Scientist: The target is a FAS1-like dehydratase domain-containing protein from Bacillaceae.

Target sequence: MIKAGFITDTVAINVTREHVRKYAEAIGEENPIFHSLEAARNAGYANLVLPATYPTLFWQKIEIPWLKNQSPLIQTEQVFEYLEALVANQTYMCQITVLNVRQKERKLFSKNELRINRDGRTVATSNTTLMLVLE

Starting binder: MKDKYLNGYLILEIKYKDGRSKYITGPVTSEEDIEKALERAKELLKKNPKSVTLRVVYKAEDGKNRKVKIEKFEN

Backbone model:
């Protein structure tokens, strides 16, 4: 049974420039900092900047044991918070924690947080609530 | 009801004066969702961030391209 405090393994994630560009193109994001290394560096970044919603893809790279063989639905909006921008070719240490679990009738709701760390400190988070229908 | 909101979504971007930022995303299925997001943006602005920007992304009529509407509010 899923419980508050459940935590995944930590996963190293590094995003290539090619993947950043393809994602930015797919979502219609045209700011040069997502496409041009020169533009990103002129703006003060070490590399292409990941678009703000990119961490949605990080969730797919992290095995979540308690959701295995489940079909969860996103119940609420997704929330992303940044202390600093994420950039291409930087390794981030990423982990998902269950913050809260509640049940209403046959529906189970978990609040989950993706924590994105660089050099031992958290630089960004992504939060969402998932819903599962109990059998 | 028009198909332009099929697979539509919105992003509320809040930039804070200390350099942090926050992004809130959700689906858009009607003009009512956009109106509620605008009301929320105005409420967020009362907490004195540097800016709040609402971006709405939806499917163009040709089914291939995407369109973006942007509303920005600054303190």
């Amino acid at each position: 049974m899923i419980k508050a405090g459940f935590i995944t393994d930590t996963v190293a994630i590094n995003v290539t420039r090619e993947h950043v560009r393809k994602y930015a193109e797919a979502i219609g994001e045209e700011n040069p900092i997502f496409h041009s290394l020169e533009a990103a560096r002129n703006a003060g970044y070490a590399n292409l900047v990941l678009p703000a919603t990119y961490p949605t893809l990080f969730w797919q790279k992290i095995e979540i044991p308690w959701l295995k063989n489940q079909s969860p639905l996103i119940q609420t909006e997704q929330v992303f918070e940044y202390l600093e921008a994420l950039v291409a070719n930087q390794t981030y240490m990423c982990q998902i924690t269950v913050l809260n679990v509640r049940q209403k009738e046959r529906k189970l709701f978990s609040k989950n947080e993706l924590r994105i760390n660089r050099d031992g400190r958290t630089v960004a988070t992504s939060n969402t609530t998932l819903m599962l229908v109990l059998e | 009801m028009k198909d332009k909101y099929l697979n539509g979504y919105l992003i509320l971007e809040i930039k804070y004066k200390d350099g942090r930022s926050k992004y809130i995303t959700g689906p858009v299925t009607s003009e009512e969702d956009i109106e509620k997001a605008l009301e929320r943006a105005k409420e967020l602005l009362k907490k004195n961030p540097k800016s709040v920007t609402l971006r709405v992304v939806y499917k163009a009529e040709d089914g291939k391209n995407r369109k973006v509407k942007i509303e920005k509010f600054e303190n």

Colleague: All structures and outcomes here are computed predictions, plausible but unconfirmed by measurement.

Scientist: What does Y to R at binder position 23 do? The tyrosine rests against target A52, F80 and Y82 and makes a backbone hydrogen bond with F80.

Colleague: It is predicted to be severely damaging, and no reliable bound arrangement emerges. A flexible, charged side chain probably cannot replace a ring on this largely aromatic patch.

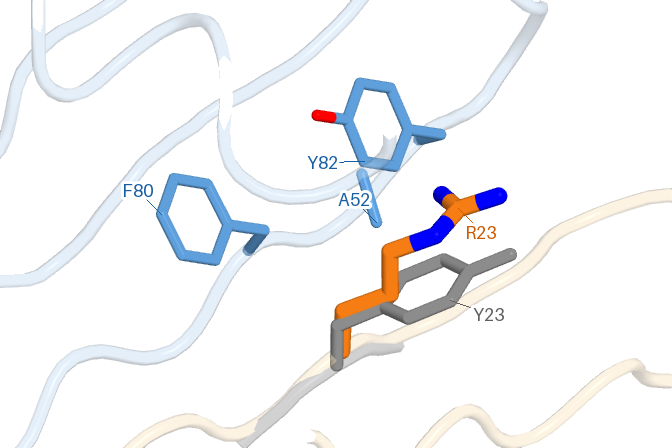
Y to R at position 23 beside target A52, F80 and Y82, with the old side chain gray, the new one orange and target residues blue. These views use one predicted model apiece and draw its polar contacts as dashes; the text follows the consensus of the predictions, so the two can differ.

Scientist: And K to Y at position 22, where the lysine lies against target V79 and E81?

Colleague: That candidate is expected to be a weaker binder. The tyrosine hydrogen-bonds to E81 but leaves V79, and binder R66 loses its bond to the target's A26 backbone. Lysine's positive charge may suit the acidic E81 better.

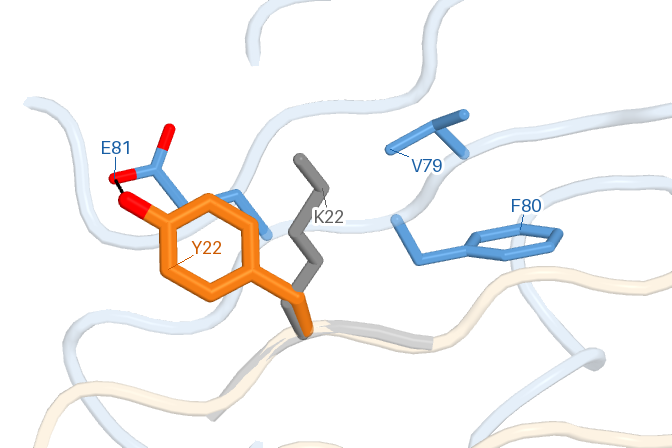
K to Y at position 22, with target V79, F80 and E81.

Scientist: Take K to L at position 15 with K to I at position 67. Neither lysine has a lasting target contact.

Colleague: Together they are predicted to stabilize the complex, and this becomes the baseline. Neither new residue holds steadily to the target, but binder N65 now meets target I27, while R66 loses its bond to A26. The effect may be indirect, and neither replacement can be credited alone.

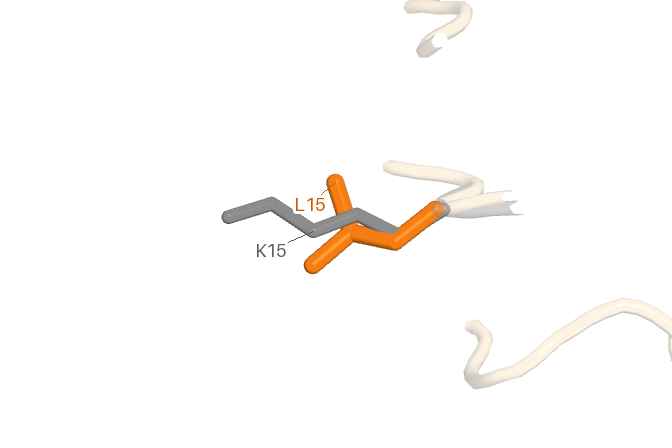
K to L at position 15, with no target residue near enough to show.

Scientist: What about N to L at position 65, which now touches target I27?

Colleague: It is predicted to be tolerated, with no gain, so the baseline stands. Leucine also contacts I27, and a greasier side chain apparently adds little.

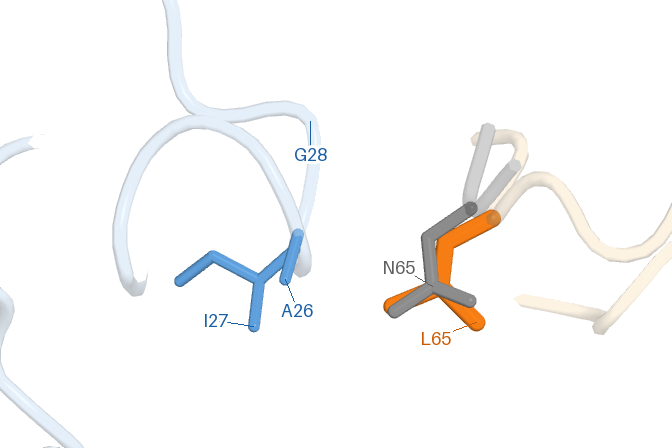
N to L at position 65, with target A26, I27 and G28.

Scientist: Binder S21 shares a backbone hydrogen bond with target Y82. How does S to L at position 21 fare?

Colleague: It is expected to hurt. The bond survives, so the contacts leave the decline unexplained.

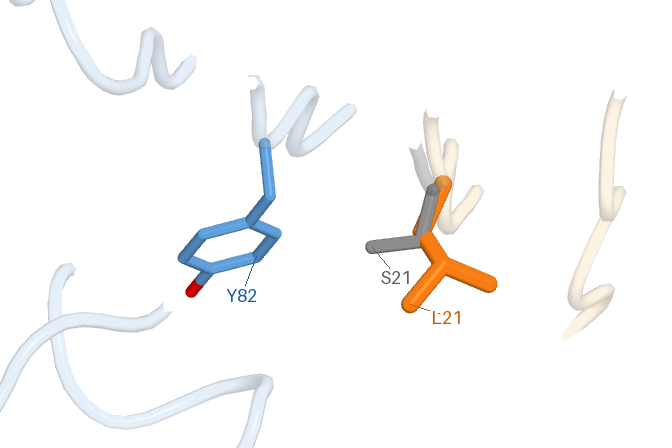
S to L at position 21, with target Y82.

Scientist: Suppose S to P at position 21, beside that same Y82, comes with Y to F at position 5, which has no stable target contact.

Colleague: The pair is predicted to destabilize the complex. Proline keeps the backbone bond and leans on Y82, while binder F5 remains uninvolved. Blame cannot be divided, but this and the leucine result suggest that position 21 prefers a small polar residue.

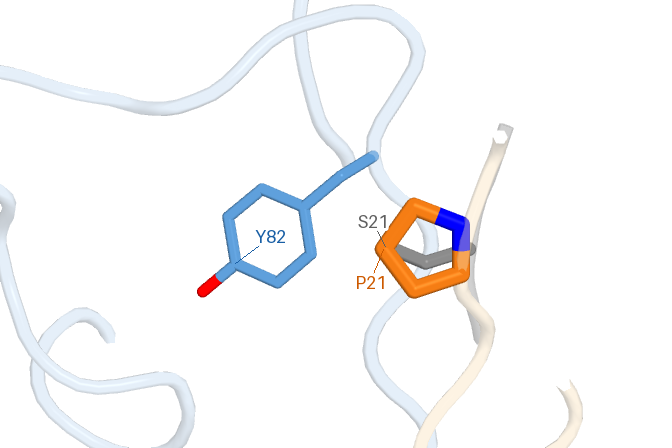
S to P at position 21, with target Y82.

Scientist: Consider T to Q at position 25 and R to K at position 40. The threonine pairs with target Q78 through the backbone, and the arginine forms a salt bridge with target E77.

Colleague: Predicted binding is about level, and the baseline stays. Both interactions persist, presumably because glutamine offers the same backbone and lysine the same charge.

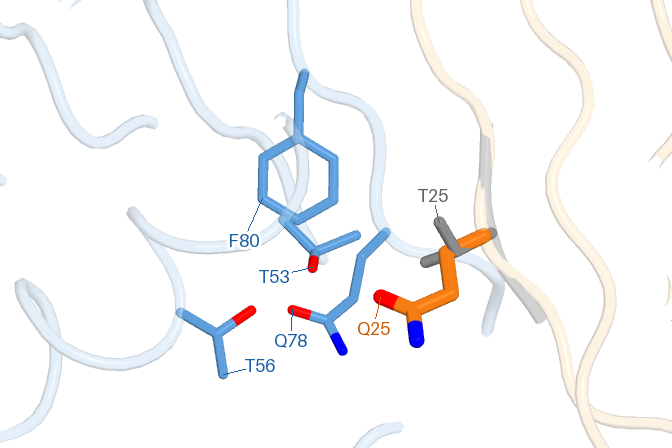
T to Q at position 25, with target T53, T56, Q78 and F80.

Scientist: And A to S at position 60, which has no regular contact with the target?

Colleague: That is expected to be neutral and is not kept. Serine finds no partner either.

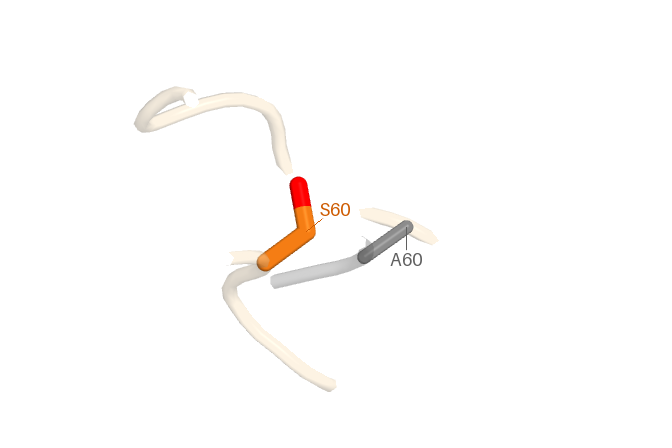
A to S at position 60, with no target residue within drawing range.

Scientist: Binder K69 also lacks a steady contact. What follows from K to E at position 69?

Colleague: This candidate is expected to be a stronger binder and becomes the baseline. The glutamate has no consistent target contact itself. However, the binder's T25 gains a further hydrogen bond to the target's Q78 backbone, its N65 bonds to the A26 backbone, and its I67 settles against G28. Reversing the charge may shift how the binder's strands sit against the target.

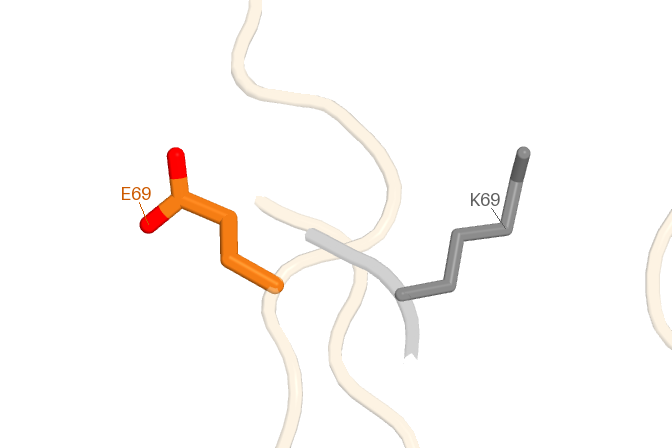
K to E at position 69, with the old binder overlaid on the new pose and no target residue close enough to show.

Scientist: What of Y to M at position 9 with I to V at position 67? The tyrosine grazes target I27 and T53, and the isoleucine now covers target I27, G28 and E29.

Colleague: The combination is predicted to be tolerated, leaving the baseline in place. Methionine only brushes T53, and valine keeps G28 and E29. Losing their contacts with I27 seems to cost little.

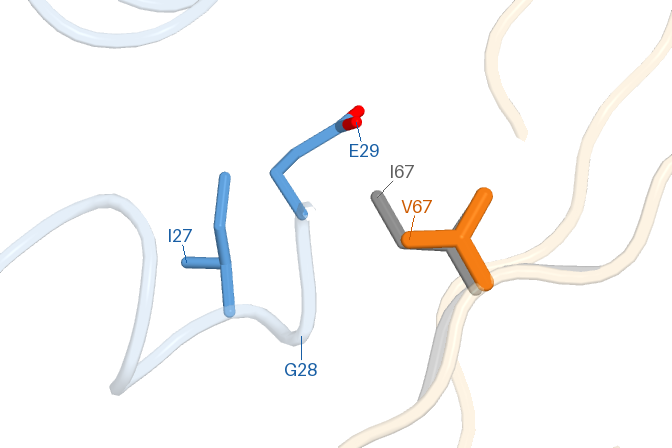
I to V at position 67, with target I27, G28 and E29.

Scientist: How about I to M at position 67, on that same stretch, plus E to K at position 71, which has no firm contact?

Colleague: No real change is predicted, so neither is adopted. Methionine touches target I27 and E29, binder K71 stays unengaged, and binder V57 moves against I27. This surface seems to accept several nonpolar shapes.

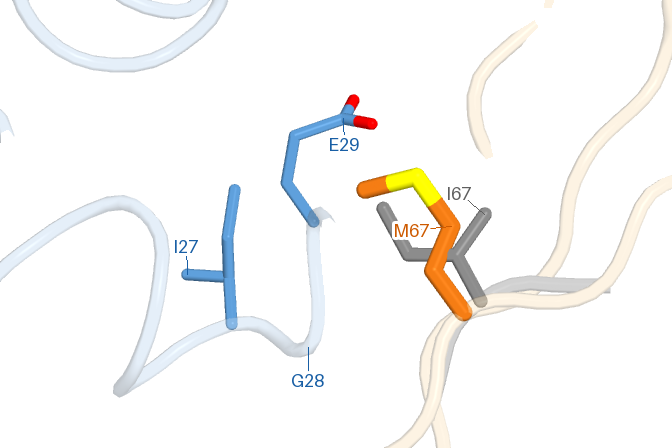
I to M at position 67, with target I27, G28 and E29.

Scientist: And Y to R at position 9, replacing the ring that skims target I27 and T53?

Colleague: It is expected neither to help nor to hurt, and the baseline holds. Arginine glances off target T76 and Q78 instead, probably too lightly to matter.

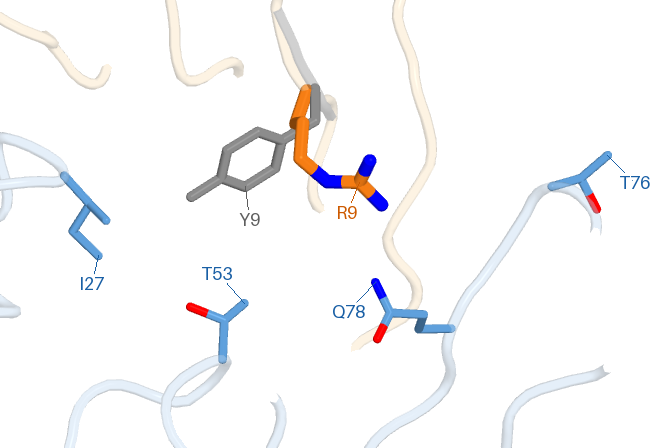
Y to R at position 9, with target I27, T53, T76 and Q78.

Scientist: What happens with Y to K at position 23, the ring against target A52, F80 and Y82?

Colleague: The candidate is expected to be a much weaker binder. Lysine reaches the same residues and keeps the backbone bond to F80, though binder T25 loses its additional bond to Q78. As with arginine, a charged chain is probably a poor substitute for a flat ring, even when it touches the same neighbours.

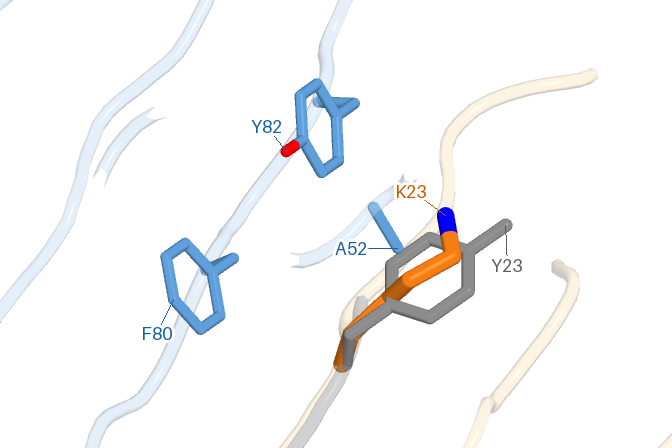
Y to K at position 23, with target A52, F80 and Y82.

Scientist: Take V to H at position 57 and R to Q at position 66. Both old residues lightly touch target I27, and the arginine also skims G28.

Colleague: They are predicted to be tolerated without benefit and are left out. Each new residue only grazes I27, suggesting that both positions are peripheral.

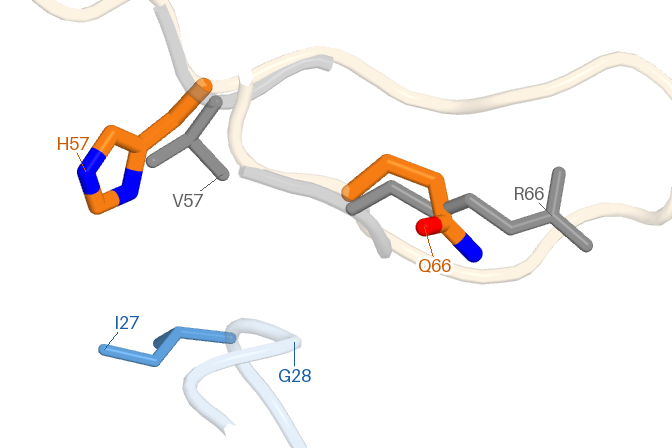
R to Q at position 66 and V to H at position 57, with target I27 and G28.

Scientist: Binder I24 lies against target E77 and V79. What about I to Y at position 24?

Colleague: Expected binding hardly moves, nor does the baseline. Tyrosine keeps only V79. Binder I11 gains contact with target T53 while binder I67 loses target E29, so the changes may cancel.

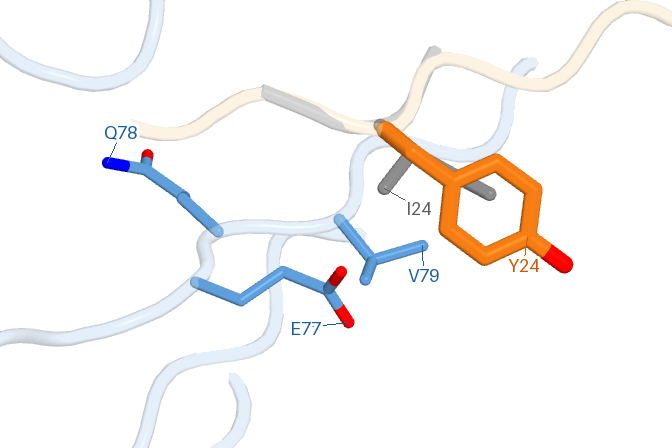
I to Y at position 24, with target E77, Q78 and V79.

Scientist: And T to V at position 25 with I to V at position 67? The threonine bonds to target Q78 and touches F80, while the isoleucine spans target I27 to E29.

Colleague: This is predicted to be neutral and is not carried forward. Binder V25 keeps the backbone pairing and F80 contact without threonine's extra hydrogen bond, which therefore looks dispensable. Binder V67 gives up I27, and binder I24 slips off target V79.

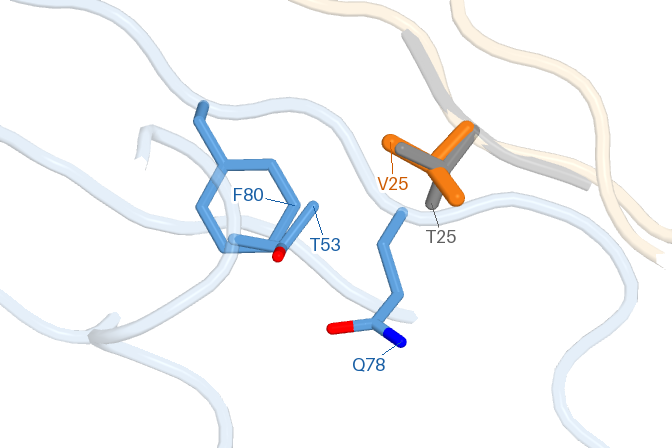
T to V at position 25, with target T53, Q78 and F80.

Scientist: Consider I to V at position 11, which brushes target T53, with R to K at position 20, which rests on target L83.

Colleague: Both together are predicted to be tolerated, and the baseline remains. Valine loses the faint contact, while lysine still meets L83.

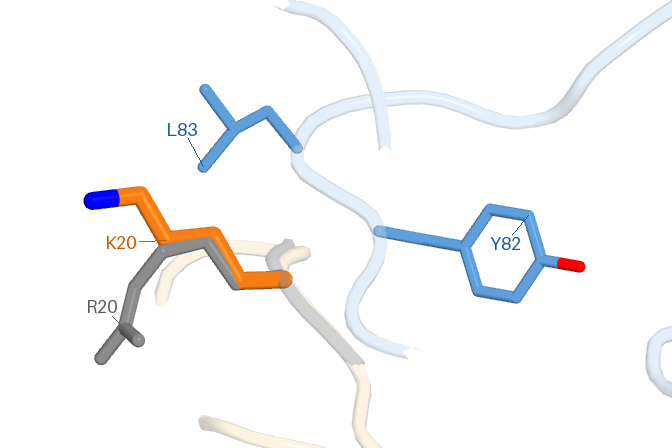
R to K at position 20, with target Y82 and L83.

Scientist: What does R to K at position 20 do alone, against that L83?

Colleague: Again no difference is expected, so arginine stays. Lysine retains L83, probably through a similar hydrocarbon stem, although binder I67 loses target E29.

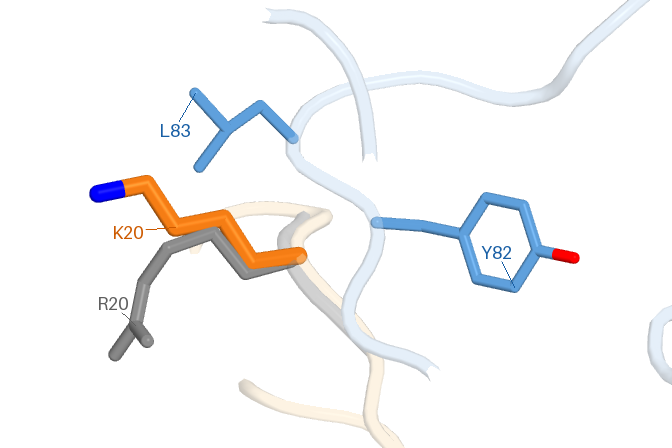
R to K alone at position 20, with target Y82 and L83.

Scientist: And I to V at position 24, against target E77 and V79?

Colleague: It is predicted to be tolerated but brings no advantage. Valine, similarly branched and nonpolar, keeps both contacts, while binder I67 again parts from target E29.

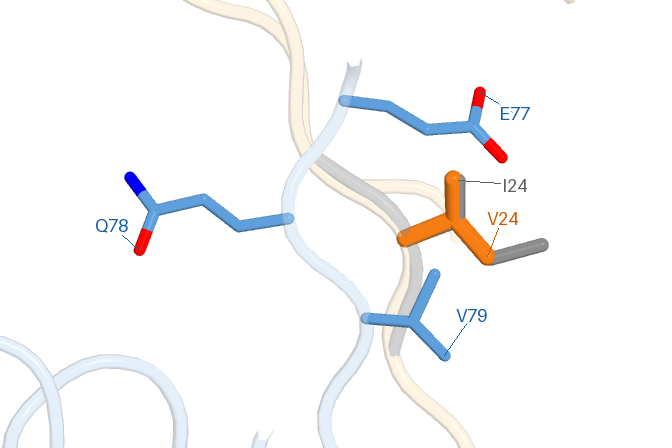
I to V at position 24, with target E77, Q78 and V79.

Scientist: Which design comes out best?

Colleague: The one carrying K to L at position 15, K to I at position 67 and K to E at position 69. It is expected to be a far stronger binder than the start, with a confidently modelled interface.

Final binder: MKDKYLNGYLILEILYKDGRSKYITGPVTSEEDIEKALERAKELLKKNPKSVTLRVVYKAEDGKNRIVEIEKFEN

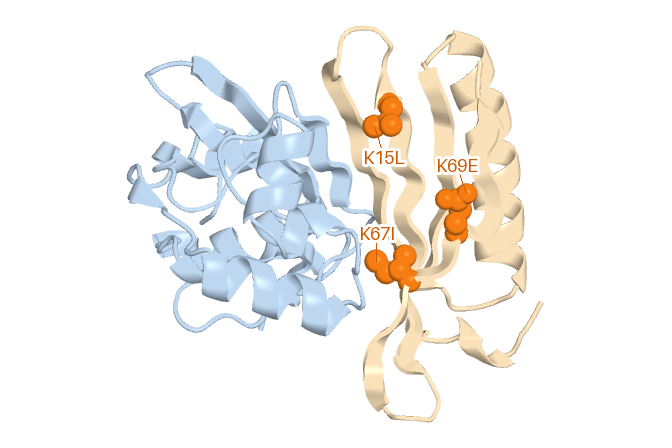
The final complex, with the target pale blue, the binder pale orange and side chains that differ from the start as orange spheres.

Scientist: So what does this target want from a binder?

Colleague: The predictions favor a binder strand, positions 20 to 25, whose backbone pairs with target Q78, F80 and Y82. They favor tyrosine at 23 against target A52, F80 and Y82, small polar serine at 21, and lysine at 22 beside target E81. There is more freedom elsewhere: arginine or lysine at 20 against L83 and at 40 opposite E77, isoleucine, valine or tyrosine at 24, and threonine, valine or glutamine at 25.

At the target's A26 to E29 stretch, they favor asparagine or leucine at binder position 65 and a nonpolar residue at 67. Outside the direct contacts, the preferred design has leucine at 15 and glutamate at 69. The replacements predicted to hurt, and so to avoid, are tyrosine at 22, leucine and probably proline at 21, and above all arginine or lysine at 23.